The target is the ricin B lectin domain-containing protein of Rhizophagus irregularis.

Target sequence: MKFNIFLLLLATFLAVGSPQEIQIHPGEYLIQNIHTNKYWAKPDLAFGIPLQTEGNVVWKIFAVGKNFYIRPLSHVQLSLALLVNDKLLRLRETTPNPQNLQWIIHPSGSNVAIQSAADSKKYVNTDVYNKIDYLSQGSDAEPMWRLVHYAPKRTKLL

Starting minibinder: QPRNEDGYTEQESRELIQLYDAAKERAAAAGGGSPEGRERLHEELLRIKETHKREAERRQAEEERRQ

Here is the predicted structure of the unmutated complex.
């Protein structure tokens, strides 16, 4: 009886063992910080990717196997990149290690954590420069991002 | 050659990124961690952006004239 109870408990754990996941679908999103309610804003190739109060900059998320590229519609050839020796996240077309362009998106409830595929200790975080929040590489694994599906209202056909 | 929302082709964006990275490397080699060094780098990046934008606008005007 004891052996059967242990197997039953193990089998129950395995049968329920998939956590409830919100599957991340490729698509167009506004991306929002859950603490500040600020959104990823229009990138600046020199200064970084700011956050802003307005949700008006669309980011496209593409599947690459189990990972994702994240690209702004404003610069469709450029992807969010983790760069060596740069605290801020940047846009790049290519990197010496292609995994620096790739992200693992971890759902947790209604939020996500966005982890570097190139460095498992690094996540999309924020940092402040000149009183502006920017996307940065950091070690905080908290699911701090809300993906808001972008579905522009249909314009009446005239 | 399609242009992005900044008015750049893919090659022009790539060139601009290279110019920014070179400026950052020069500033780092010059010991530019001070507030004054950071301000000089910021101003140089703005000049690079302005010069590159003017050149991209000239190329776009030339392309439109040929069509």
């Amino acid at each position: 009886m004891k052996f059967n109870i242990f197997l039953l408990l193990l089998a129950t754990f395995l049968a329920v063992g998939s956590p409830q996941e919100i599957q991340i679908h490729p698509g167009e999103y506004l991306i929002q910080n859950i603490h500040t309610n600020k959104y990823w804003a229009k990138p600046d190739l020199a200064f970084g990717i700011p956050l802003q109060t307005e949700g008006n900059v669309v980011w496209k998320i593409f599947a690459v196997g189990k990972n994702f590229y994240i690209r702004p519609l404003s610069h469709v050839q450029l992807s969010l990149a983790l760069l060596v020796n740069d605290k801020l996240l940047r846009l790049r077309e290519t990197t010496p290690n292609p995994q620096n362009l790739q992200w693992i998106i971890h759902p947790s409830g209604s939020n996500v954590a966005i982890q570097s595929a190139a460095d498992s200790k690094k996540y999309v975080n924020t940092d402040v420069y000149n009183k502006i929040d920017y996307l940065s590489q950091g070690s905080d694994a908290e699911p701090m991002w809300r993906l808001v599906h972008y579905a522009p209202k249909r314009t009446k056909l005239l | 050659q399609p242009r992005n929302e900044d008015g750049y082709t893919e090659q022009e964006s790539r060139e601009l990124i290279q110019l920014y990275d070179a400026a950052k490397e020069r500033a780092a080699a010059a010991g530019g961690g001070s507030p004054e060094g950071r301000e000089r780098l910021h101003e140089e990046l703005l000049r690079i952006k302005e010069t590159h934008k003017r050149e991209a606008e000239r190329r776009q005007a030339e392309e439109e004239r040929r069509q």

Every structure and binding outcome described here is a computed prediction, not a measurement.

## Mutant 1: D21L

D21L is expected to weaken the complex greatly relative to the starting design. Asp21, in the binder's first helix, forms a salt bridge with Arg92 on a target strand. Leucine is similar in size but uncharged, and the mutant cannot be placed reliably on the target. The charge pair therefore seems important, and the starting design remains the running best.

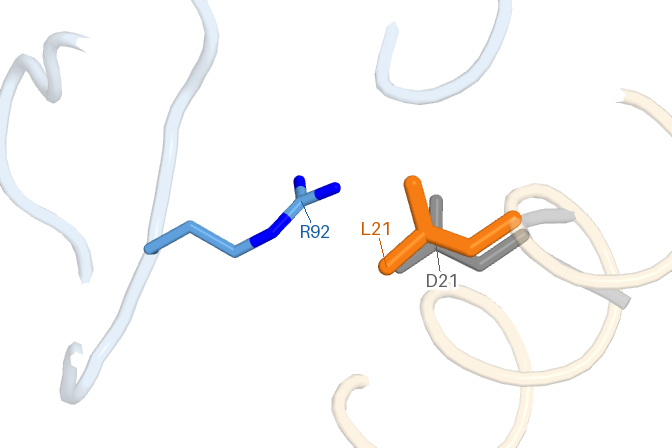
D21L overlaid on the earlier pose beside target Arg92, with the old side chain gray, the new one orange and target residues blue. Each close-up shows one of several predicted models, with close polar atoms joined by dashes; the text follows the consensus of the predictions, so the two can differ.

## Mutant 2: H42W

Predicted binding after H42W is weaker. His42, in the binder's second helix, rests against Phe47 on a target loop. Tryptophan offers more aromatic surface, yet the binding mode becomes uncertain, perhaps because the larger ring is hard to accommodate. The mutation is dropped.

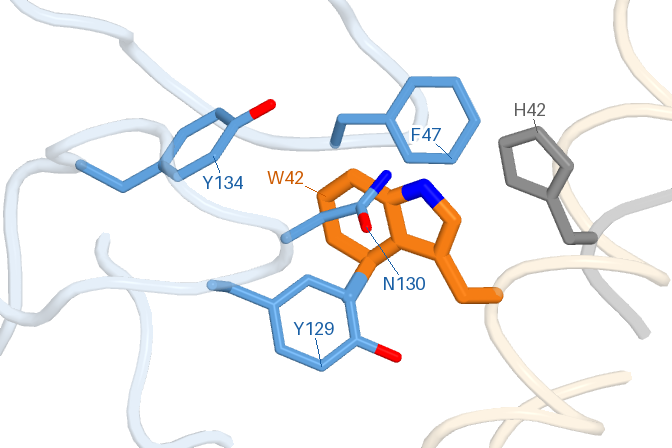
H42W with target Phe47, Tyr129, Asn130 and Tyr134.

## Mutant 3: L46W

Modeled next is L46W, which appears to impair binding severely. The binder's Leu46, one helical turn beyond His42, also lies against target Phe47. No dependable arrangement emerges with tryptophan, whose rigid double ring may crowd this contact. Leucine stays.

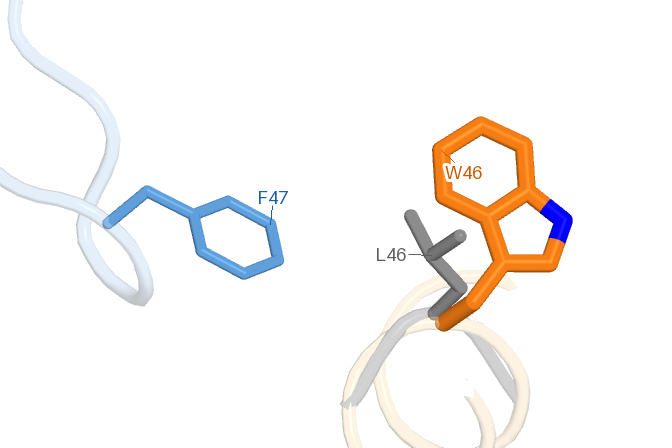
L46W overlaid on the earlier pose beside target Phe47.

## Mutant 4: T9H+R14Q

Grafting T9H+R14Q onto the running best sharply loosens its predicted grip. The binder's loop residue Thr9 only grazes target Gln77, whereas Arg14, in the first helix, forms a salt bridge with target Glu93. The mutant's placement is unresolved. Losing the bridge is a plausible cause, but the two mutations cannot be separated, and neither is kept.

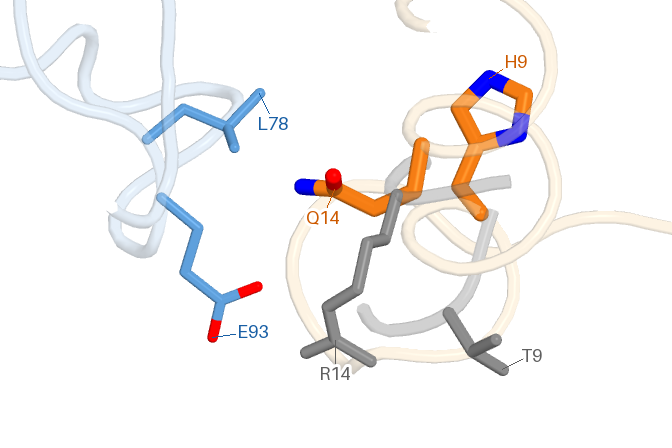
T9H+R14Q with target Leu78 and Glu93.

## Mutant 5: S13R+L45Y

With the running best as the baseline, S13R+L45Y greatly lowers predicted affinity. Ser13, in the binder's first helix, hydrogen-bonds to target Gln77, and Leu45, in its second, lies against target Ala46 and Phe47. Both replacements add bulk, and either could be why no reliable complex is found. Both are discarded.

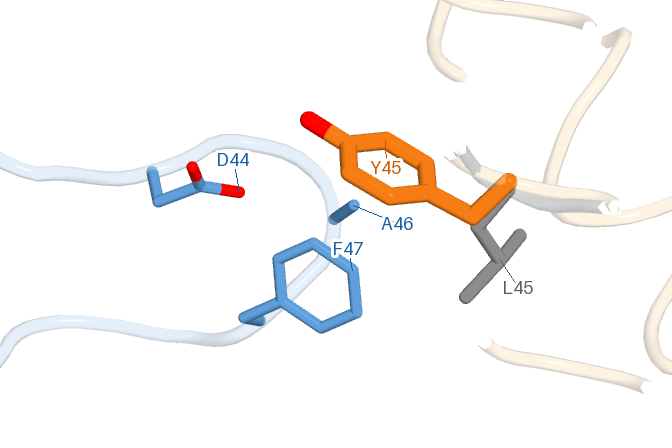
L45Y overlaid on the earlier pose beside target Asp44, Ala46 and Phe47.

## Mutant 6: K49Q

Against the running best, K49Q likely wins on binding, according to the prediction. Lys49, in the binder's second helix, forms a salt bridge with target Asp44, while glutamine only brushes Asp44, Ala46 and Phe47. These contacts do not explain the gain, although an exposed salt bridge can be worth little once the cost of displacing water is paid. This mutant becomes the running best.

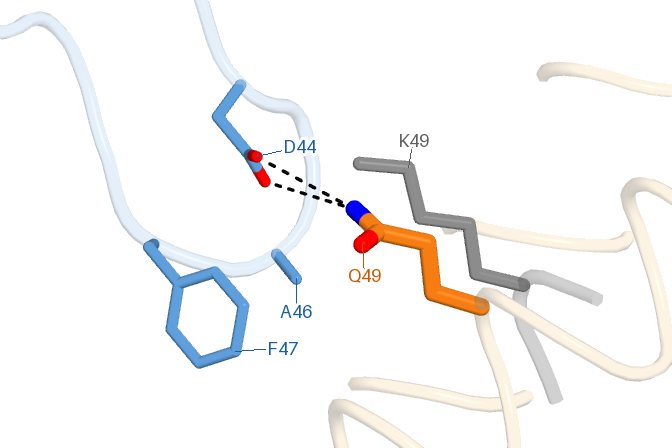
K49Q with target Asp44, Ala46 and Phe47.

## Mutant 7: D6Y+L46V

D6Y+L46V is expected to weaken the complex substantially. Asp6, in the binder's N-terminal loop, makes a salt bridge with target Lys42 and a hydrogen bond to target His75. Tyrosine removes its charge, while valine shortens the side chain facing target Phe47. The pose becomes uncertain, and either mutation could be responsible. Neither is retained.

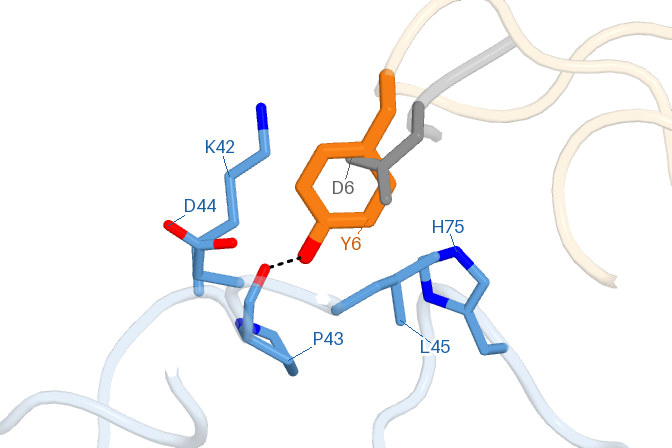
D6Y with target Lys42, Pro43, Asp44, Leu45 and His75.

## Mutant 8: E5Y

Predicted binding after E5Y is much weaker. The binder's loop residue Glu5 hydrogen-bonds through its backbone to target Lys42 and nestles against target Ser74. Tyrosine has the same backbone atoms, yet gives no trustworthy pose, so the glutamate side chain may help position the loop. Glu5 stays.

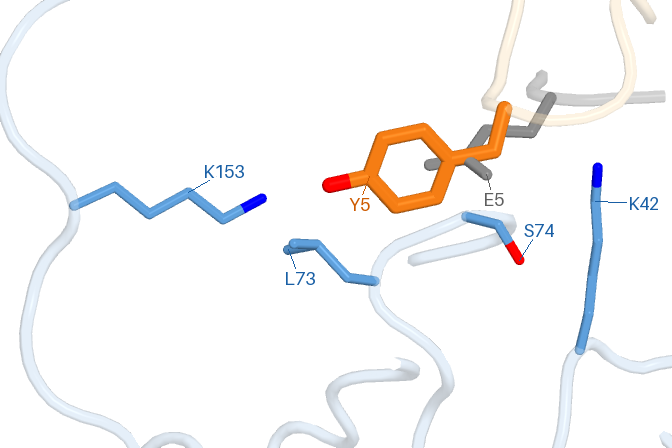
E5Y with target Lys42, Leu73, Ser74 and Lys153.

## Mutant 9: Y20W

The mutation modeled here is Y20W, and it appears to impair binding heavily. Tyr20, in the binder's first helix, covers target Leu45 and Ala46. Tryptophan is also aromatic but broader, and the mutant finds no convincing placement. Space against this target loop may be limited, and the mutation is set aside.

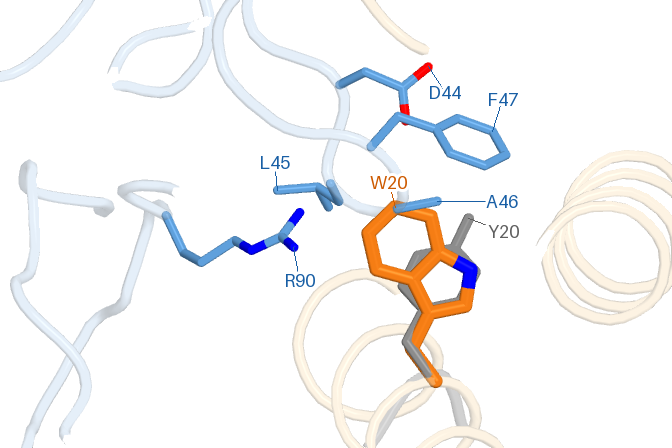
Y20W overlaid on the earlier pose beside target Asp44, Leu45, Ala46, Phe47 and Arg90.

## Mutant 10: K24M

Grafting K24M onto the running best greatly loosens its modeled grip. Lys24, in the binder's first helix, forms a salt bridge with target Asp86 but sits near the like charge of target Arg90. Methionine removes both the attraction and the repulsion, and the pose is left in doubt. The position seems to need a charged or hydrogen-bonding tip, so methionine is not kept.

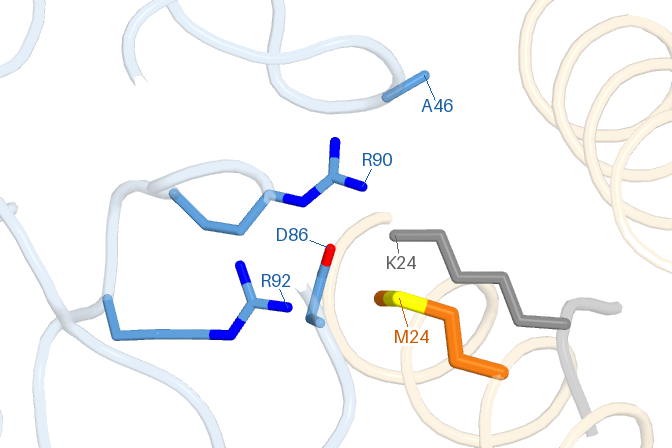
K24M with target Ala46, Asp86, Arg90 and Arg92.

## Mutant 11: H42F

Relative to the running best, H42F lowers predicted affinity by a wide margin. In this background the binder's His42 touches target Phe47 and also hydrogen-bonds to target Asn130. Phenylalanine cannot make that bond, and no reliable pose results. Together with H42W, this suggests that a larger, more hydrophobic ring suits the site poorly. The running best is unchanged.

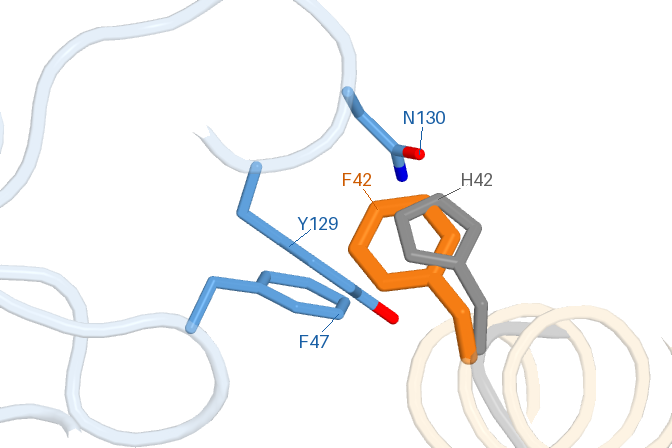
H42F overlaid on the earlier pose beside target Phe47, Tyr129 and Asn130.

## Mutant 12: K24R+H42E

Against the running best, K24R+H42E is predicted to win on binding by a large margin. The binder's Arg24 gives up lysine's bridge to target Asp86 and hydrogen-bonds to the backbone of target Ala46, despite the nearby positive charges of target Arg90 and Arg92. Its Glu42 keeps the contact with target Phe47 but loses the bond to Asn130. Elsewhere, binder Glu10 gains a hydrogen bond to target Gln77.

Evidently neither the Asp86 bridge nor the Asn130 bond is indispensable. Arginine is well suited to bonding with backbone carbonyls, and glutamate may fit a partly polar site, but neither mutation can be credited alone. Both pass into the new running best.

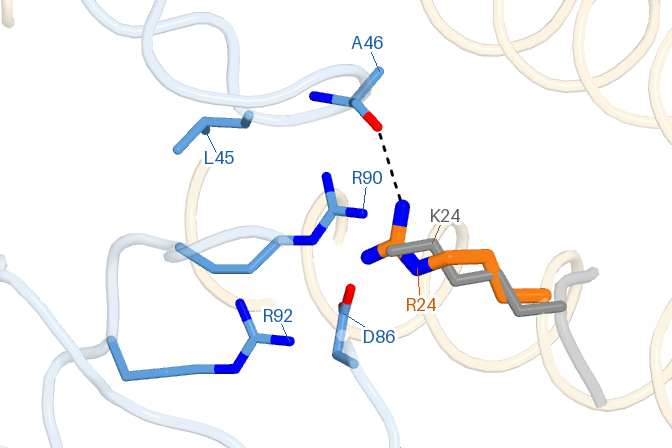
K24R with target Leu45, Ala46, Asp86, Arg90 and Arg92.

## Mutant 13: Y20L

Y20L is expected to leave the strength of the complex about unchanged. Leucine covers target Leu45 and Ala46 as tyrosine does. The binder's Asp6 gains packing against target His75, and its Leu16 and Arg24 reach target Leu45, the latter through a hydrogen bond to the backbone, but the bond from Glu10 to target Gln77 is lost. Position 20 seems to need moderate hydrophobic bulk, with or without a ring. With no clear gain, Tyr20 stays.

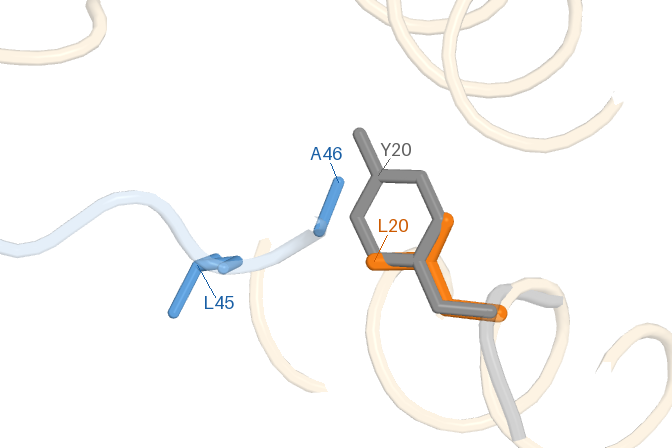
Y20L with target Leu45 and Ala46.

## Mutant 14: L46R

Predicted binding after L46R is about the same. Arginine lies against target Phe47 just as the binder's leucine does, probably using its flexible hydrocarbon stem. Given the result with tryptophan, shape may matter more than charge here. Leu46 is retained.

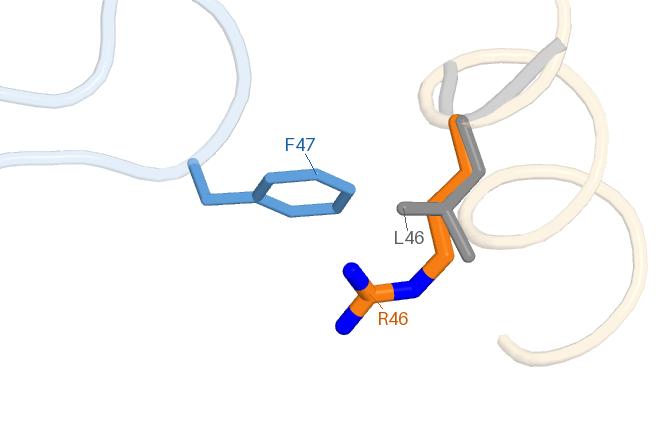
L46R with target Phe47.

## Mutant 15: E5L

In the model, E5L appears to impair binding severely. The binder's Glu5 here makes backbone hydrogen bonds to target Lys42 and Ser74 and rests against Ser74. Leucine holds no steady contact, the binder shifts on the target, and its Glu10 loses the bond to target Gln77. As with tyrosine, a more hydrophobic side chain seems to unsettle the loop's anchorage. The mutation is dropped.

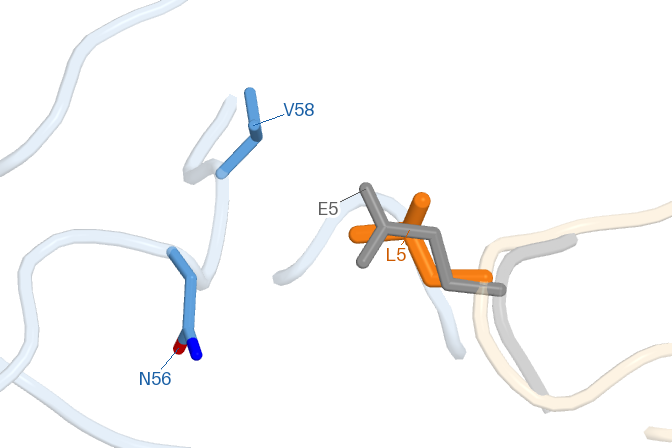
E5L with the earlier binder overlaid on the new pose, beside target Asn56 and Val58.

## Mutant 16: E10L

Grafting E10L onto the running best improves its predicted grip. Glu10, in the binder's first helix, touches and hydrogen-bonds to target Gln77 but lies near the like charge of target Glu93. Leucine sits against both residues. Relief of that repulsion and the new packing probably outweigh the loss of the hydrogen bond and of a contact between binder Ile17 and target Leu78. This mutant becomes the running best.

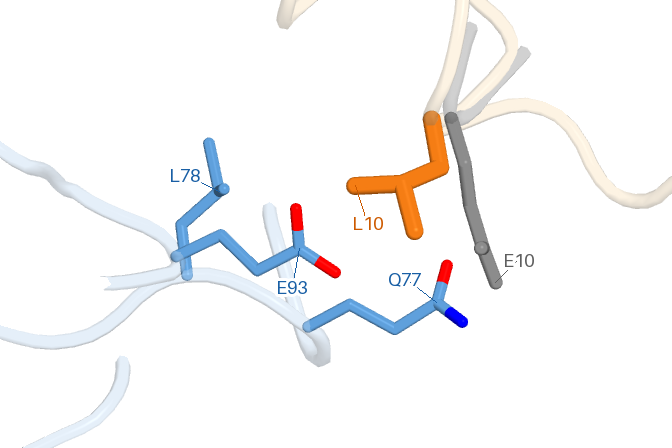
E10L with target Gln77, Leu78 and Glu93.

## Mutant 17: D21M

With the running best as the baseline, D21M sharply lowers predicted affinity. The binder again gives up the salt bridge from Asp21 to target Arg92, and again its placement becomes uncertain. Flexible methionine does no evident good where branched leucine also failed, which points to the missing carboxylate. Asp21 stays.

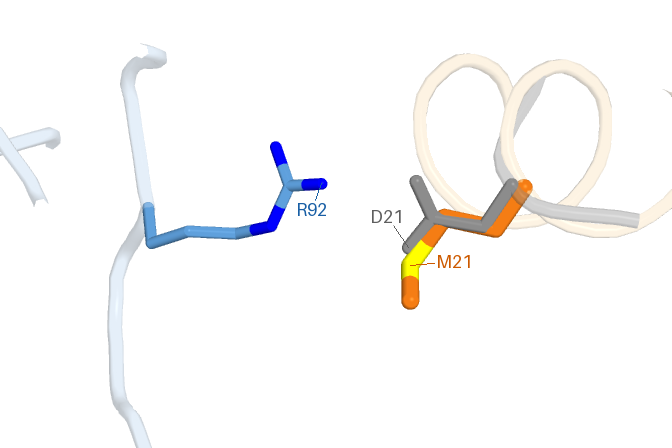
D21M overlaid on the earlier pose beside target Arg92.

## The final design

The best design overall carries E10L+K24R+H42E+K49Q. It is predicted to bind far better than the starting design, with a confidently modeled interface.

Final sequence: QPRNEDGYTLQESRELIQLYDAARERAAAAGGGSPEGRERLEEELLRIQETHKREAERRQAEEERRQ

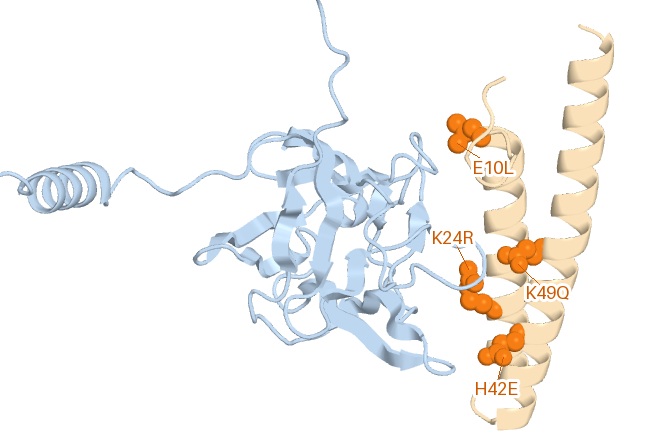
The whole final complex, with the target pale blue, the binder pale orange and the side chains that differ from the start as orange spheres.

## What the target wants

In the binder's N-terminal loop, the predictions favor keeping Glu5, whose backbone bonds to target Lys42 and Ser74, and disfavor leucine or tyrosine in its place. Its neighbor Asp6 engages target Lys42 and His75, though it is never mutated alone.

Along the first helix, they favor complementary charge, most clearly Asp21 opposite target Arg92. Arg14 pairs with target Glu93, while position 10, beside that same acid, does better with leucine than with glutamate. Ile17 lies against target Leu45 and Arg92, and position 20 takes tyrosine or leucine against target Leu45 and Ala46. Position 24 appears to want a hydrogen-bond donor, with arginine favored in combination with Glu42.

In the second helix, Glu42, Leu45 and Leu46 gather around target Phe47, and position 46 also tolerates arginine. Position 49 favors glutamine over lysine, and in the final model it hydrogen-bonds to target Asp44.

The predictions argue against tryptophan at binder positions 20, 42 and 46, phenylalanine at 42, and hydrophobic replacements for Asp21 or Lys24. Overall, they favor moderately sized side chains around the target's Leu45 to Phe47 loop, with well-matched polar contacts on either side.